Sequence changes at the helical face of a DUF4411 family protein

The target was a bacterial DUF4411 family protein, and the sequence used may be one domain of it. The site chosen on it poses a mixed chemical problem. Most of it is built from helices, where valine, methionine and aromatic side chains lie among glutamine, asparagine, serine, arginine and lysine. Short loops at its margin expose backbone groups that can hydrogen bond. A binder must therefore cover greasy surface without burying polar groups that are left without partners. The binder examined here was a minibinder of 64 residues. Everything reported below, structures and outcomes alike, is an in silico prediction taken from a model's own assessment of the interface, and nothing was measured.

Target sequence: MRRQVQPLFVLDTNVFIGAHNGYYGPDFCPAFWACILQFFHARRLISIDRVFTEIEKPVDLIQWAQDTPNGFFASSGDQPVVTVYSTIMNWVQNNSQFKPEAKSEFATVADGWLIAYAQAHNAVVVTHELFRPNATNRVLIPNICRQFNVPYLNTFEMLRQLGVRFVLDPTP

Starting binder sequence: EKITYEEMLDFFQKMVAYFMKQHASSGGSSSYFKEFIEKMLSFMEKNKGKDVDFEEFKKAFFKQ

This is the structural model for those sequences.
């Protein structure tokens, strides 16, 4: 029987912001935030340093991010990651589908580094962005992921694959 | 004066953004962008995460 390799999930910025401000606010779902750290310790999910720098509000989310264990926001500067990032950026530069402003913006955000990290580590990008084959105004994470054969999914699908179940506390 | 590896990565990212904006206006594939990418990768591999003298960094990326 073949042993199945469990995927590593790499979380984009909006996984944290969207969870904090909407889906899994710490005031009513502290379990989500504990779950993230639990699965990091189980080597099932991670994020990167450039995502950490994009978390600029609110203050309690910044504090949560600062308090994560060492290595949760991993370095994106390792040579294999930089090499993949360079390949991605060359491809984006030569792609006439995207407007120059879209290409330049993509070069300023964490997205390209996130995808490069995932490819270098055979990991899955976690994003709520949707694939838009005819996008011109933004270079979207799913568009690059498909070009470079990097799997991607959203937070909810990640939680299902991890087997997570949030339940009410049965007793006080 | 020294430049850290992280400062070099930040410079790399900023120059990629700059060249993407500039080369789109010149129309078509740019060997200048590709040349910059290759030069930066070579420089980073040569220095392998080490802090580098700022004058050496300038020589590498600003033609003499």
């Amino acid at each position: 029987m073949r042993r199945q390799v469990q995927p590593l999930f790499v979380l984009d910025t909006n996984v944290f912001i969207g969870a904090h401000n909407g889906y899994y606010g710490p005031d009513f779902c502290p379990a989500f935030w504990a779950c993230i750290l639990q699965f990091f310790h189980a080597r099932r999910l991670i994020s990167i340093d450039r995502v950490f720098t994009e978390i600029e509000k609110p203050v309690d989310l910044i504090q949560w991010a600062q308090d994560t264990p060492n290595g949760f926001f991993a370095s994106s500067g390792d040579q294999p990651v930089v090499t993949v990032y360079s390949t991605i950026m060359n491809w984006v530069q030569n792609n006439s589908q995207f407007k120059p402003e879209a290409k330049s913006e993509f070069a300023t955000v964490a997205d390209g580094w996130l995808i490069a990290y995932a490819q270098a580590h055979n990991a899955v990008v976690v994003t709520h962005e949707l694939f838009r084959p005819n996008a011109t105004n933004r270079v979207l994470i799913p568009n690059i992921c498909r070009q470079f054969n990097v799997p991607y999914l959203n937070t909810f699908e990640m939680l299902r694959q991890l087997g997570v179940r949030f339940v009410l506390d049965p007793t006080p | 004066e020294k430049i850290t590896y992280e400062e070099m990565l930040d410079f790399f990212q900023k120059m990629v953004a700059y060249f993407m904006k500039q080369h789109a206006s010149s129309g078509g594939s740019s060997s200048y962008f590709k040349e910059f990418i290759e030069k930066m990768l070579s420089f980073m591999e040569k220095n392998k995460g080490k802090d580098v003298d700022f004058e050496e960094f300038k020589k590498a990326f600003f033609k003499q």

In the starting model, helix 1 of the binder supplied most of the contacts. Binder Q13 hydrogen bonded to the side chains of target R50 and W113 and to the backbone of target A107 and T108. Binder M20 packed against target M89, V92, Q93 and K103, and binder A17 made a backbone hydrogen bond to target S104. Binder helix 2 added F33, against target M89, N90 and Q93, and L41, against target V82 and S86. Each trial altered the best design so far, here called the template.

Trial 1 made the edit I37L in binder helix 2. The affinity annotation for I37L was a predicted improvement over the template, and the edit was carried forward. I37 had only grazed target S86, whereas L37 packed against target N90. Binder Y5 and F12 also gained contacts, with target G77 and with target V82 and W113 respectively. Leucine and isoleucine are equally greasy and equal in size, so the difference probably lay in the shape of the side chain and what it could reach.

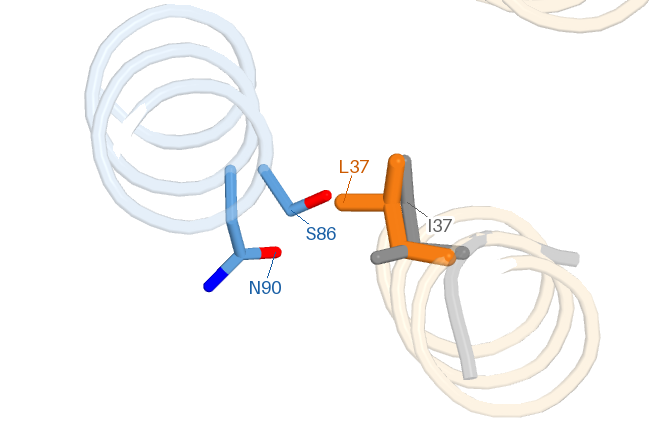
Close-up of I37L, with the old side chain in gray, the new one in orange, and target residues S86 and N90 in blue. These views use one predicted model apiece and draw its polar contacts as dashes; the text follows the consensus of the predictions, so the two can differ.

Trial 2 combined K21M in binder helix 1 with L41Q in binder helix 2. K21M/L41Q was likely, relative to the template, to be detrimental to binding the target, and the template was kept. M21 gained packing on target E101 and S104, and binder E6 and D10 formed salt bridges with target R50. Against this, Q41 kept target T83 but lost V82, and binder F12 lost V82, Y85 and W113. One plausible reason is that a polar glutamine was a poor partner for the greasy side chain of V82, though the two edits were not separated.

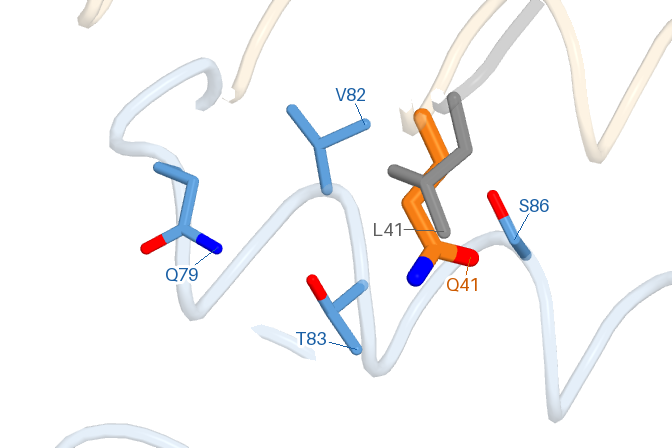
Close-up of L41Q beside target residues Q79, V82, T83 and S86.

Trial 3 combined F19Y in binder helix 1 with E45Q in binder helix 2. The computed interface of F19Y/E45Q was likely equal to that of the template, which stayed in place. Residue 19 brushed target Q93 both before and after, and residue 45 packed on target Q79 in both forms. Glutamine is close to glutamate in size but carries no charge, so the charge at position 45 probably mattered little beside the neutral Q79.

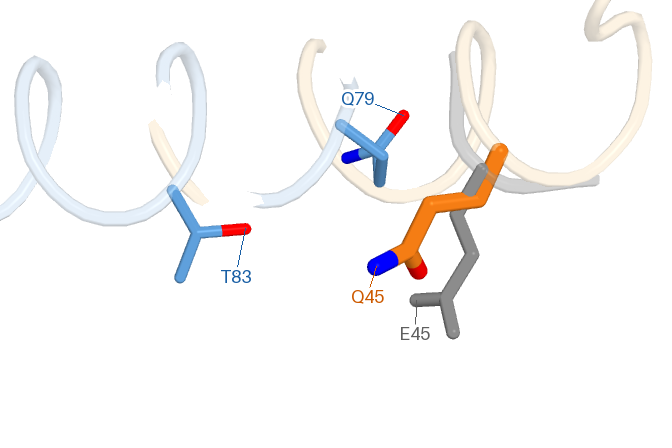
Close-up of E45Q beside target residues Q79 and T83.

Trial 4 made the single edit Q13R, at the centre of binder helix 1. The affinity annotation for Q13R was a large predicted decline from the template, and the edit was dropped. Q13 had held target R50, W113, A107 and T108 through its hydrogen bonds. With R13 the model could not place the binder reliably, so no new contacts can be described. Arginine is longer than glutamine and positively charged, and it would have met the like charge of target R50, which may account for the loss.

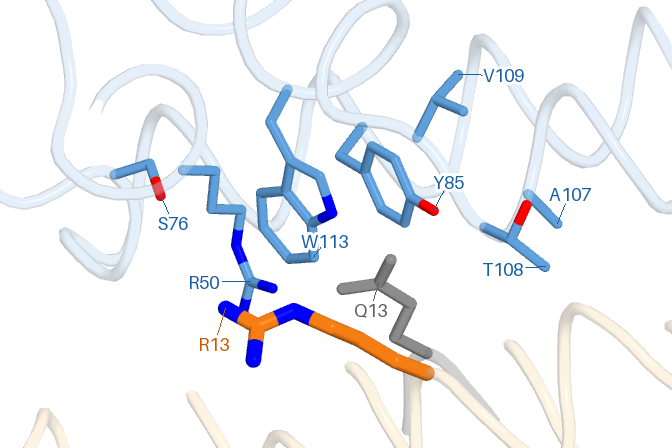
Close-up of Q13R laid onto the earlier design's pose, with target residues R50, S76, Y85, A107, T108, V109 and W113.

Trial 5 combined S30L, in the loop between the binder's helices, with F33I in binder helix 2. S30L/F33I was likely, relative to the template, to be strongly detrimental to binding the target, and neither edit was kept. S30 had made only slight contact with target N94, but F33 had packed on target M89, N90 and Q93. The variant's binding mode was not predicted with confidence. Isoleucine lacks the flat aromatic ring of phenylalanine and may have covered this patch less well, although S30L could equally have contributed.

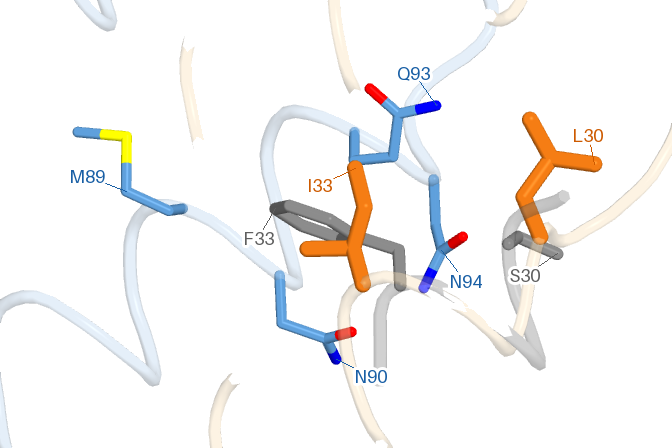
Close-up of F33I and S30L beside target residues M89, N90, Q93 and N94.

Trial 6 combined V16I in binder helix 1 with L41V and E45A in binder helix 2. The computed interface of V16I/L41V/E45A was likely better than that of the template, and all three edits were carried forward. I16 packed on target Y85 and A107, where V16 had packed on M89. V41 kept target V82 and T83, and A45 still packed on Q79. Binder Y5 gained hydrogen bonds to target D49 and S75 and to the backbone of S76, while binder F12 lost V82, Y85 and W113. The edited positions all stayed in greasy or close contact, but the trial does not show which edit was responsible.

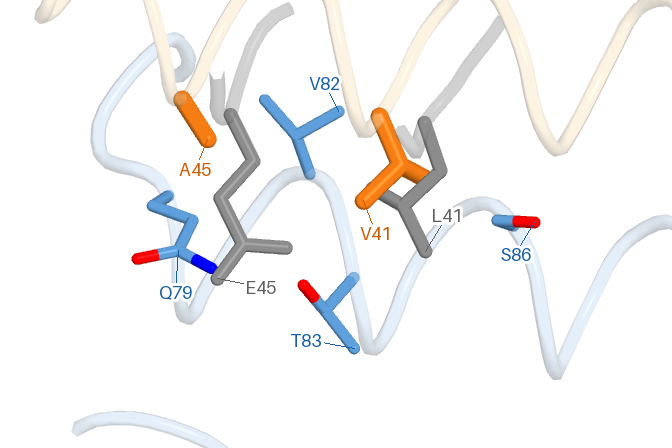
Close-up of L41V and E45A beside target residues Q79, V82, T83 and S86.

Trial 7 combined F33Y and M40I, both in binder helix 2. The affinity annotation for F33Y/M40I was a large predicted decline from the template, which was retained. Y33 kept the packing on target M89 and Q93 and added a hydrogen bond to the backbone of M89. I40, however, only skimmed target V82, where M40 had packed on both V82 and Y85, and the three hydrogen bonds newly made by binder Y5 disappeared. The shorter reach of isoleucine may have cost something at position 40, but the contacts do not explain so large a fall.

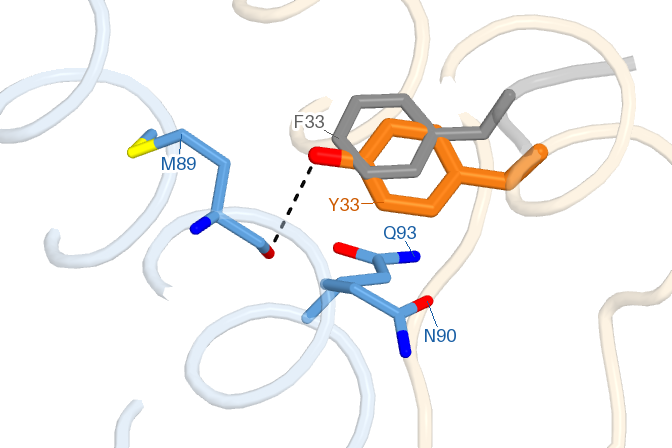
Close-up of F33Y beside target residues M89, N90 and Q93.

Trial 8 combined S30N, in the loop between the helices, with K48F, in the loop after binder helix 2. S30N/K48F was likely, relative to the template, to be beneficial for binding the target, and both edits were carried forward. Residue 30 touched target N94 only lightly in either form. K48 had made no lasting contact, whereas F48 packed on target D78, and binder Q13 regained its hydrogen bond to the backbone of target A107. The hydrogen bonds of binder Y5 to D49, S75 and S76 were lost here too, so they were evidently not essential to a good prediction. The large ring of F48 may have covered surface that lysine left open.

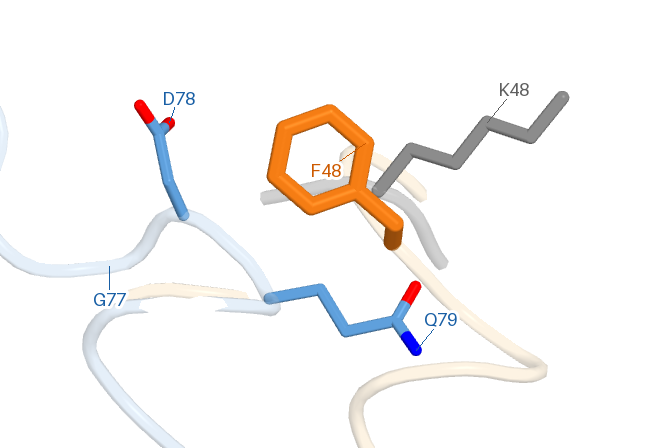
Close-up of K48F beside target residues G77, D78 and Q79.

Trial 9 combined L9Y and D10E, adjacent in binder helix 1. The computed interface of L9Y/D10E was likely worse than that of the template, and the edits were set aside. Y9 gained packing on target R50, G77 and W113 and hydrogen bonds to S76 and to the backbone of S76 and G77. D10 had formed a salt bridge with target R50, but E10 made no stable contact, and binder E6 took over that salt bridge. Binder I16 moved from target M89 to A107. The count of new contacts thus ran against the outcome. The bulkier tyrosine may have disturbed the helix's fit, but the contacts do not settle the matter.

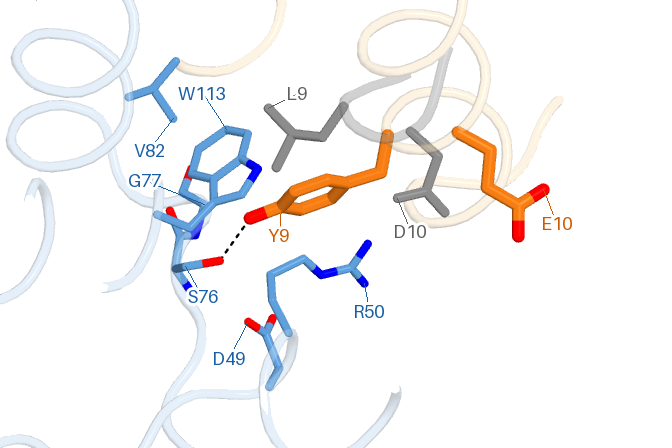
Close-up of L9Y and D10E beside target residues D49, R50, S76, G77, V82 and W113.

Trial 10 combined S29G, in the inter-helix loop, with Y32K, at the start of binder helix 2. The affinity annotation for S29G/Y32K was no predicted departure from the template, which was left unchanged. S29 had only brushed target N94, G29 had no lasting contact, and residue 32 had none in either form. Elsewhere, binder N30 gained a hydrogen bond to target Q93 and F33 gained M89, while V41 lost T83. Edits so far from steady contact probably had little to change.

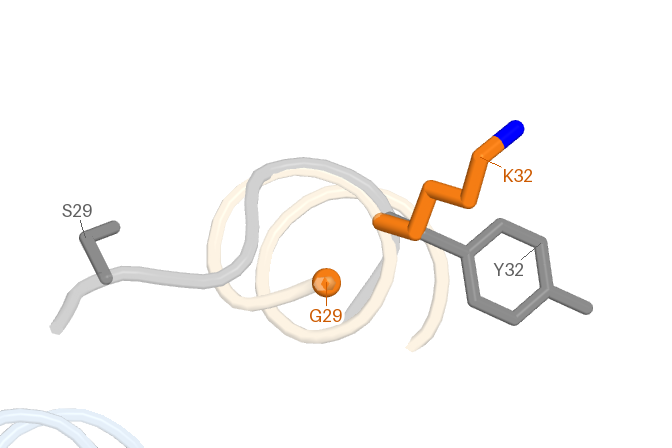
Close-up of S29G and Y32K, with the old binder laid onto the new pose and no target residue close enough to be drawn.

Trial 11 combined M20F in binder helix 1, A24P in the loop and K39N in binder helix 2. M20F/A24P/K39N was likely, relative to the template, to be strongly detrimental to binding the target, and none of the edits was kept. M20 had packed on target M89, V92, Q93, K103 and S104, A24 had lightly met P100, and K39 had no steady contact. The variant's pose was too uncertain to read. The rigid ring of phenylalanine may not have fitted where flexible methionine had, but proline, which restricts the backbone, was introduced at the same time.

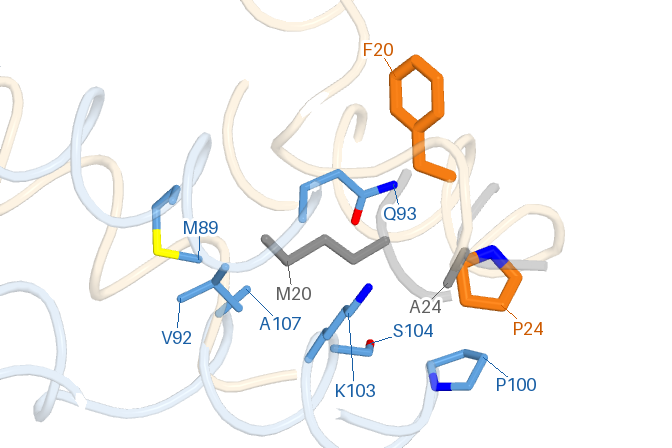
Close-up of M20F and A24P laid onto the earlier design's pose, with target residues M89, V92, Q93, P100, K103, S104 and A107.

Trial 12 combined A24P and S25N, in the inter-helix loop, with D53P, in the loop after binder helix 2. The computed interface of A24P/S25N/D53P was likely far worse than that of the template, and the edits were discarded. Only A24 had touched the target, and that lightly, at P100; S25 and D53 had no stable contact. Again no trustworthy pose emerged. The cause may therefore have lain in the binder's own backbone, which two prolines would have constrained, more than in lost contacts.

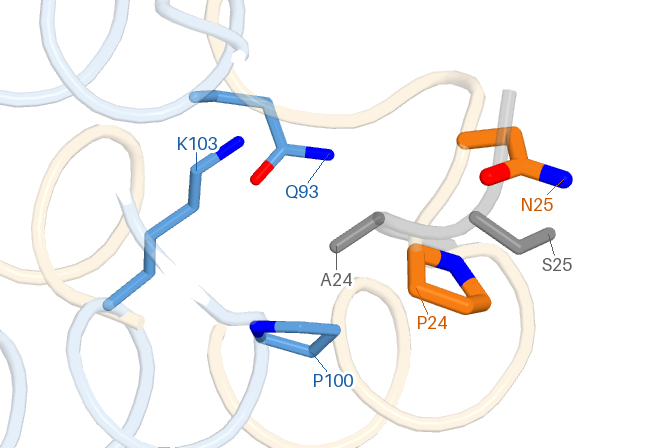
Close-up of S25N and A24P laid onto the earlier design's pose, with target residues Q93, P100 and K103.

Trial 13 made the single edit H23L, near the end of binder helix 1. The affinity annotation for H23L was a predicted decline from the template, and histidine was kept. Both side chains made only marginal contact with target Q93, and binder F33 even gained packing on target M89. Leucine cannot hydrogen bond through its side chain, so it may have suited the polar surroundings of Q93 less well than histidine.

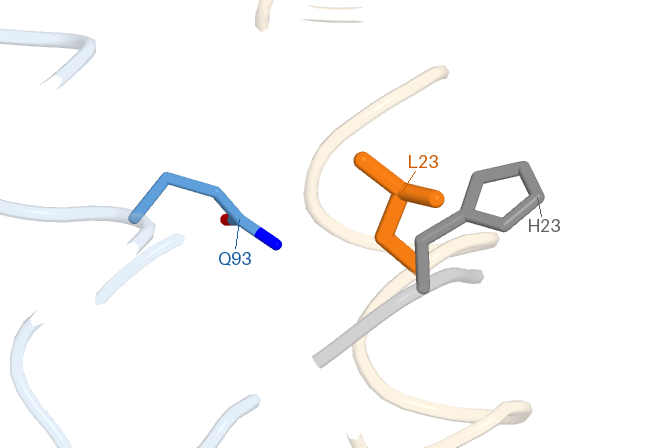
Close-up of H23L beside target residue Q93.

Trial 14 combined I16M and M20K, in binder helix 1, with G28H in the loop. I16M/M20K/G28H was likely, relative to the template, to be strongly detrimental to binding the target, and the template stood. I16 had packed on target M89, and M20 on M89, V92, Q93, K103 and S104, while G28 had lightly touched N94. The model proposed no reliable arrangement for the variant. K20 would have brought a positive charge to greasy surface and towards target K103, a likely penalty, though its share cannot be isolated.

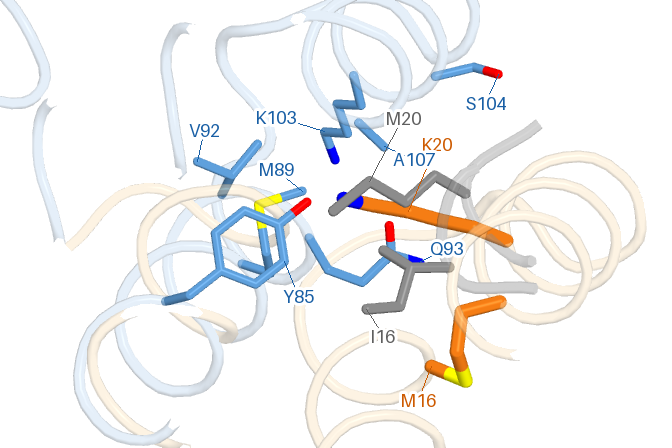
Close-up of M20K and I16M laid onto the earlier design's pose, with target residues Y85, M89, V92, Q93, K103, S104 and A107.

Trial 15 made the single edit M44L in binder helix 2. The computed interface of M44L was likely equal to that of the template, and the edit was not adopted. M44 had made no steady contact in the template, while L44 packed on target V82. Both side chains are greasy and similar in size, so the exchange probably altered little of consequence.

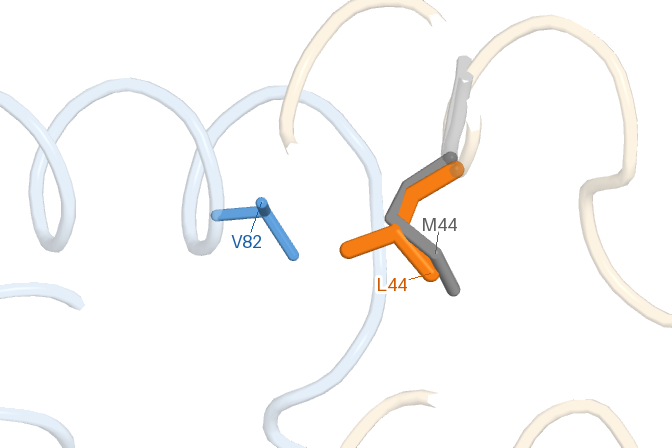
Close-up of M44L beside target residue V82.

Trial 16 combined A17V in binder helix 1 with F33L in binder helix 2. The affinity annotation for A17V/F33L was a predicted decline from the template, and both edits were rejected. V17 packed on target A107 and T108 but lost the backbone hydrogen bond that A17 had made to S104. Binder Q13 also lost its hydrogen bonds to W113 and to the backbone of T108. L33 still packed on target Q93. Valine's extra bulk may have pushed the helix away from these polar partners, but F33L could have contributed.

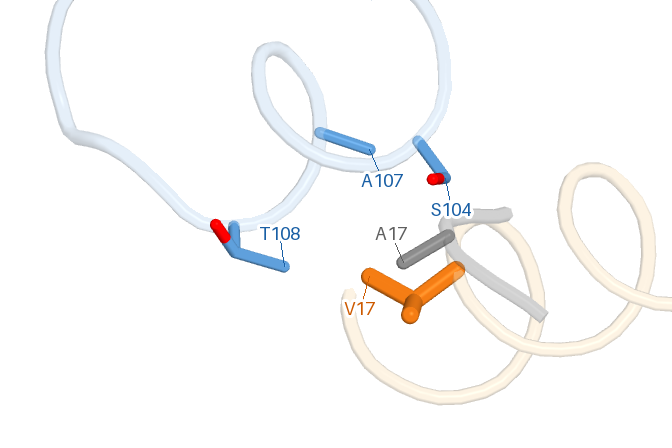
Close-up of A17V beside target residues S104, A107 and T108.

Trial 17 combined G28F in the loop with M40A in binder helix 2. G28F/M40A was likely, relative to the template, to be strongly detrimental to binding the target, and neither edit was carried forward. G28 had just reached target N94, and M40 had lightly touched V82 and S86. The variant could not be docked convincingly by the model. A large ring in place of glycine may have strained the loop, while alanine removed most of a greasy side chain; the trial cannot divide the blame.

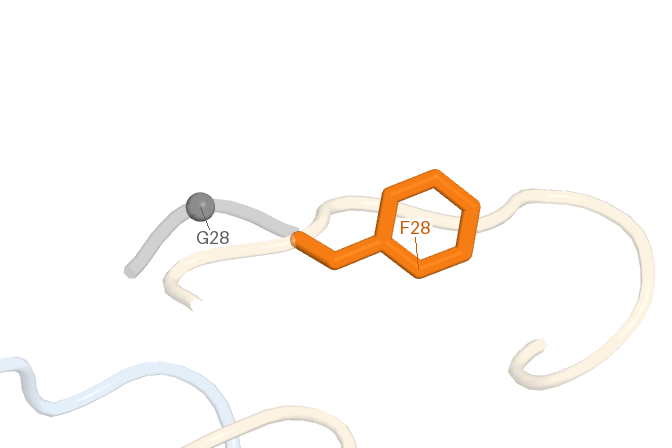
Close-up of G28F laid onto the earlier design's pose, with no target residue close enough to be drawn.

Trial 18 made the single edit Q13Y in binder helix 1. The computed interface of Q13Y was likely far worse than that of the template, and glutamine was retained. Y13 packed on target R50, T108 and W113 and kept a hydrogen bond to the backbone of T108. It lost those to R50, W113 and the backbone of A107, and binder A17 lost its backbone hydrogen bond to S104. Tyrosine's bulk probably could not replace the compact polar group of glutamine.

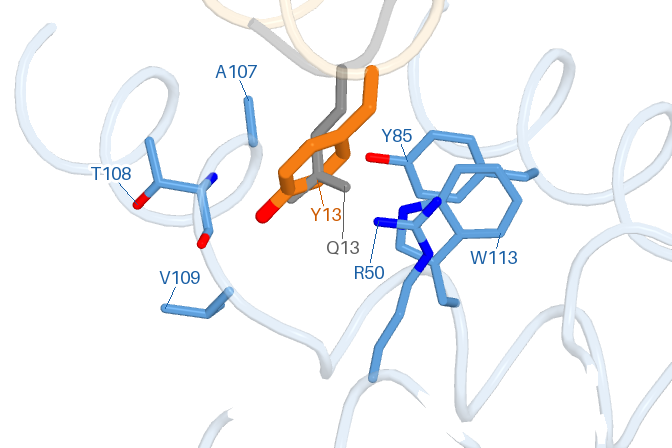
Close-up of Q13Y beside target residues R50, Y85, A107, T108, V109 and W113.

The overall best was therefore the design completed in trial 8, which carried V16I, S30N, I37L, L41V, E45A and K48F. It was predicted to be far better than the starting design, with a confidently modelled interface.

Final binder sequence: EKITYEEMLDFFQKMIAYFMKQHASSGGSNSYFKEFLEKMVSFMAKNFGKDVDFEEFKKAFFKQ

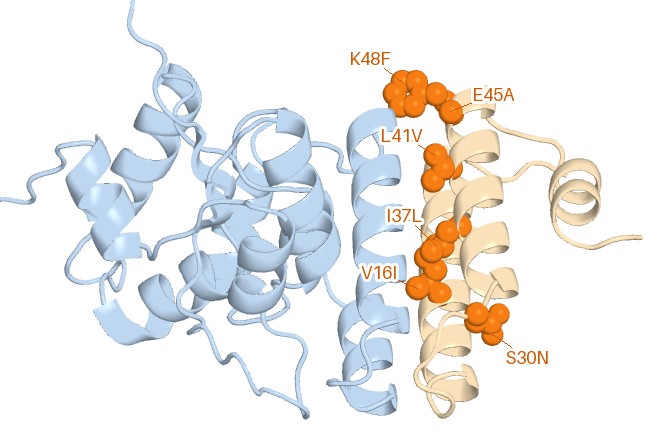
The whole final complex, with the target in pale blue, the binder in pale orange, and the side chains that differ from the start as orange spheres.

Taken together, the predictions favored a binder whose first helix carries a polar centre flanked by greasy contacts. Position 13 was the clearest case. Glutamine bonded to target R50, W113, A107 and T108, and both arginine and tyrosine, each tried alone, were predicted to be far worse. Beside it, small alanine at 17 allowed a backbone hydrogen bond to target S104, and acidic D10 paired with R50; changes at both fared worse, but only in company. Methionine at 20 suited the mixed patch around target M89, V92 and K103, and a lysine or a rigid aromatic ring there is best avoided, with the same reservation. Histidine at 23 was favored over leucine in a direct test.

On the second helix, the predictions favored phenylalanine at 33, though every replacement was tested alongside another edit. Leucine at 37 was supported on its own, against target N90. Valine at 41 and alanine at 45 belonged to a successful group, and a polar residue at 41 to an unsuccessful one. Position 44 tolerated either methionine or leucine. An aromatic residue at 48, near target D78, appeared helpful, but it arrived together with S30N. In the loop between the helices, proline at 24 and bulky residues at 28 occurred only in failing combinations and are prudently avoided. Finally, added contacts were no guarantee of a better prediction: tyrosine at 9 and at 13 gained several, and both variants declined.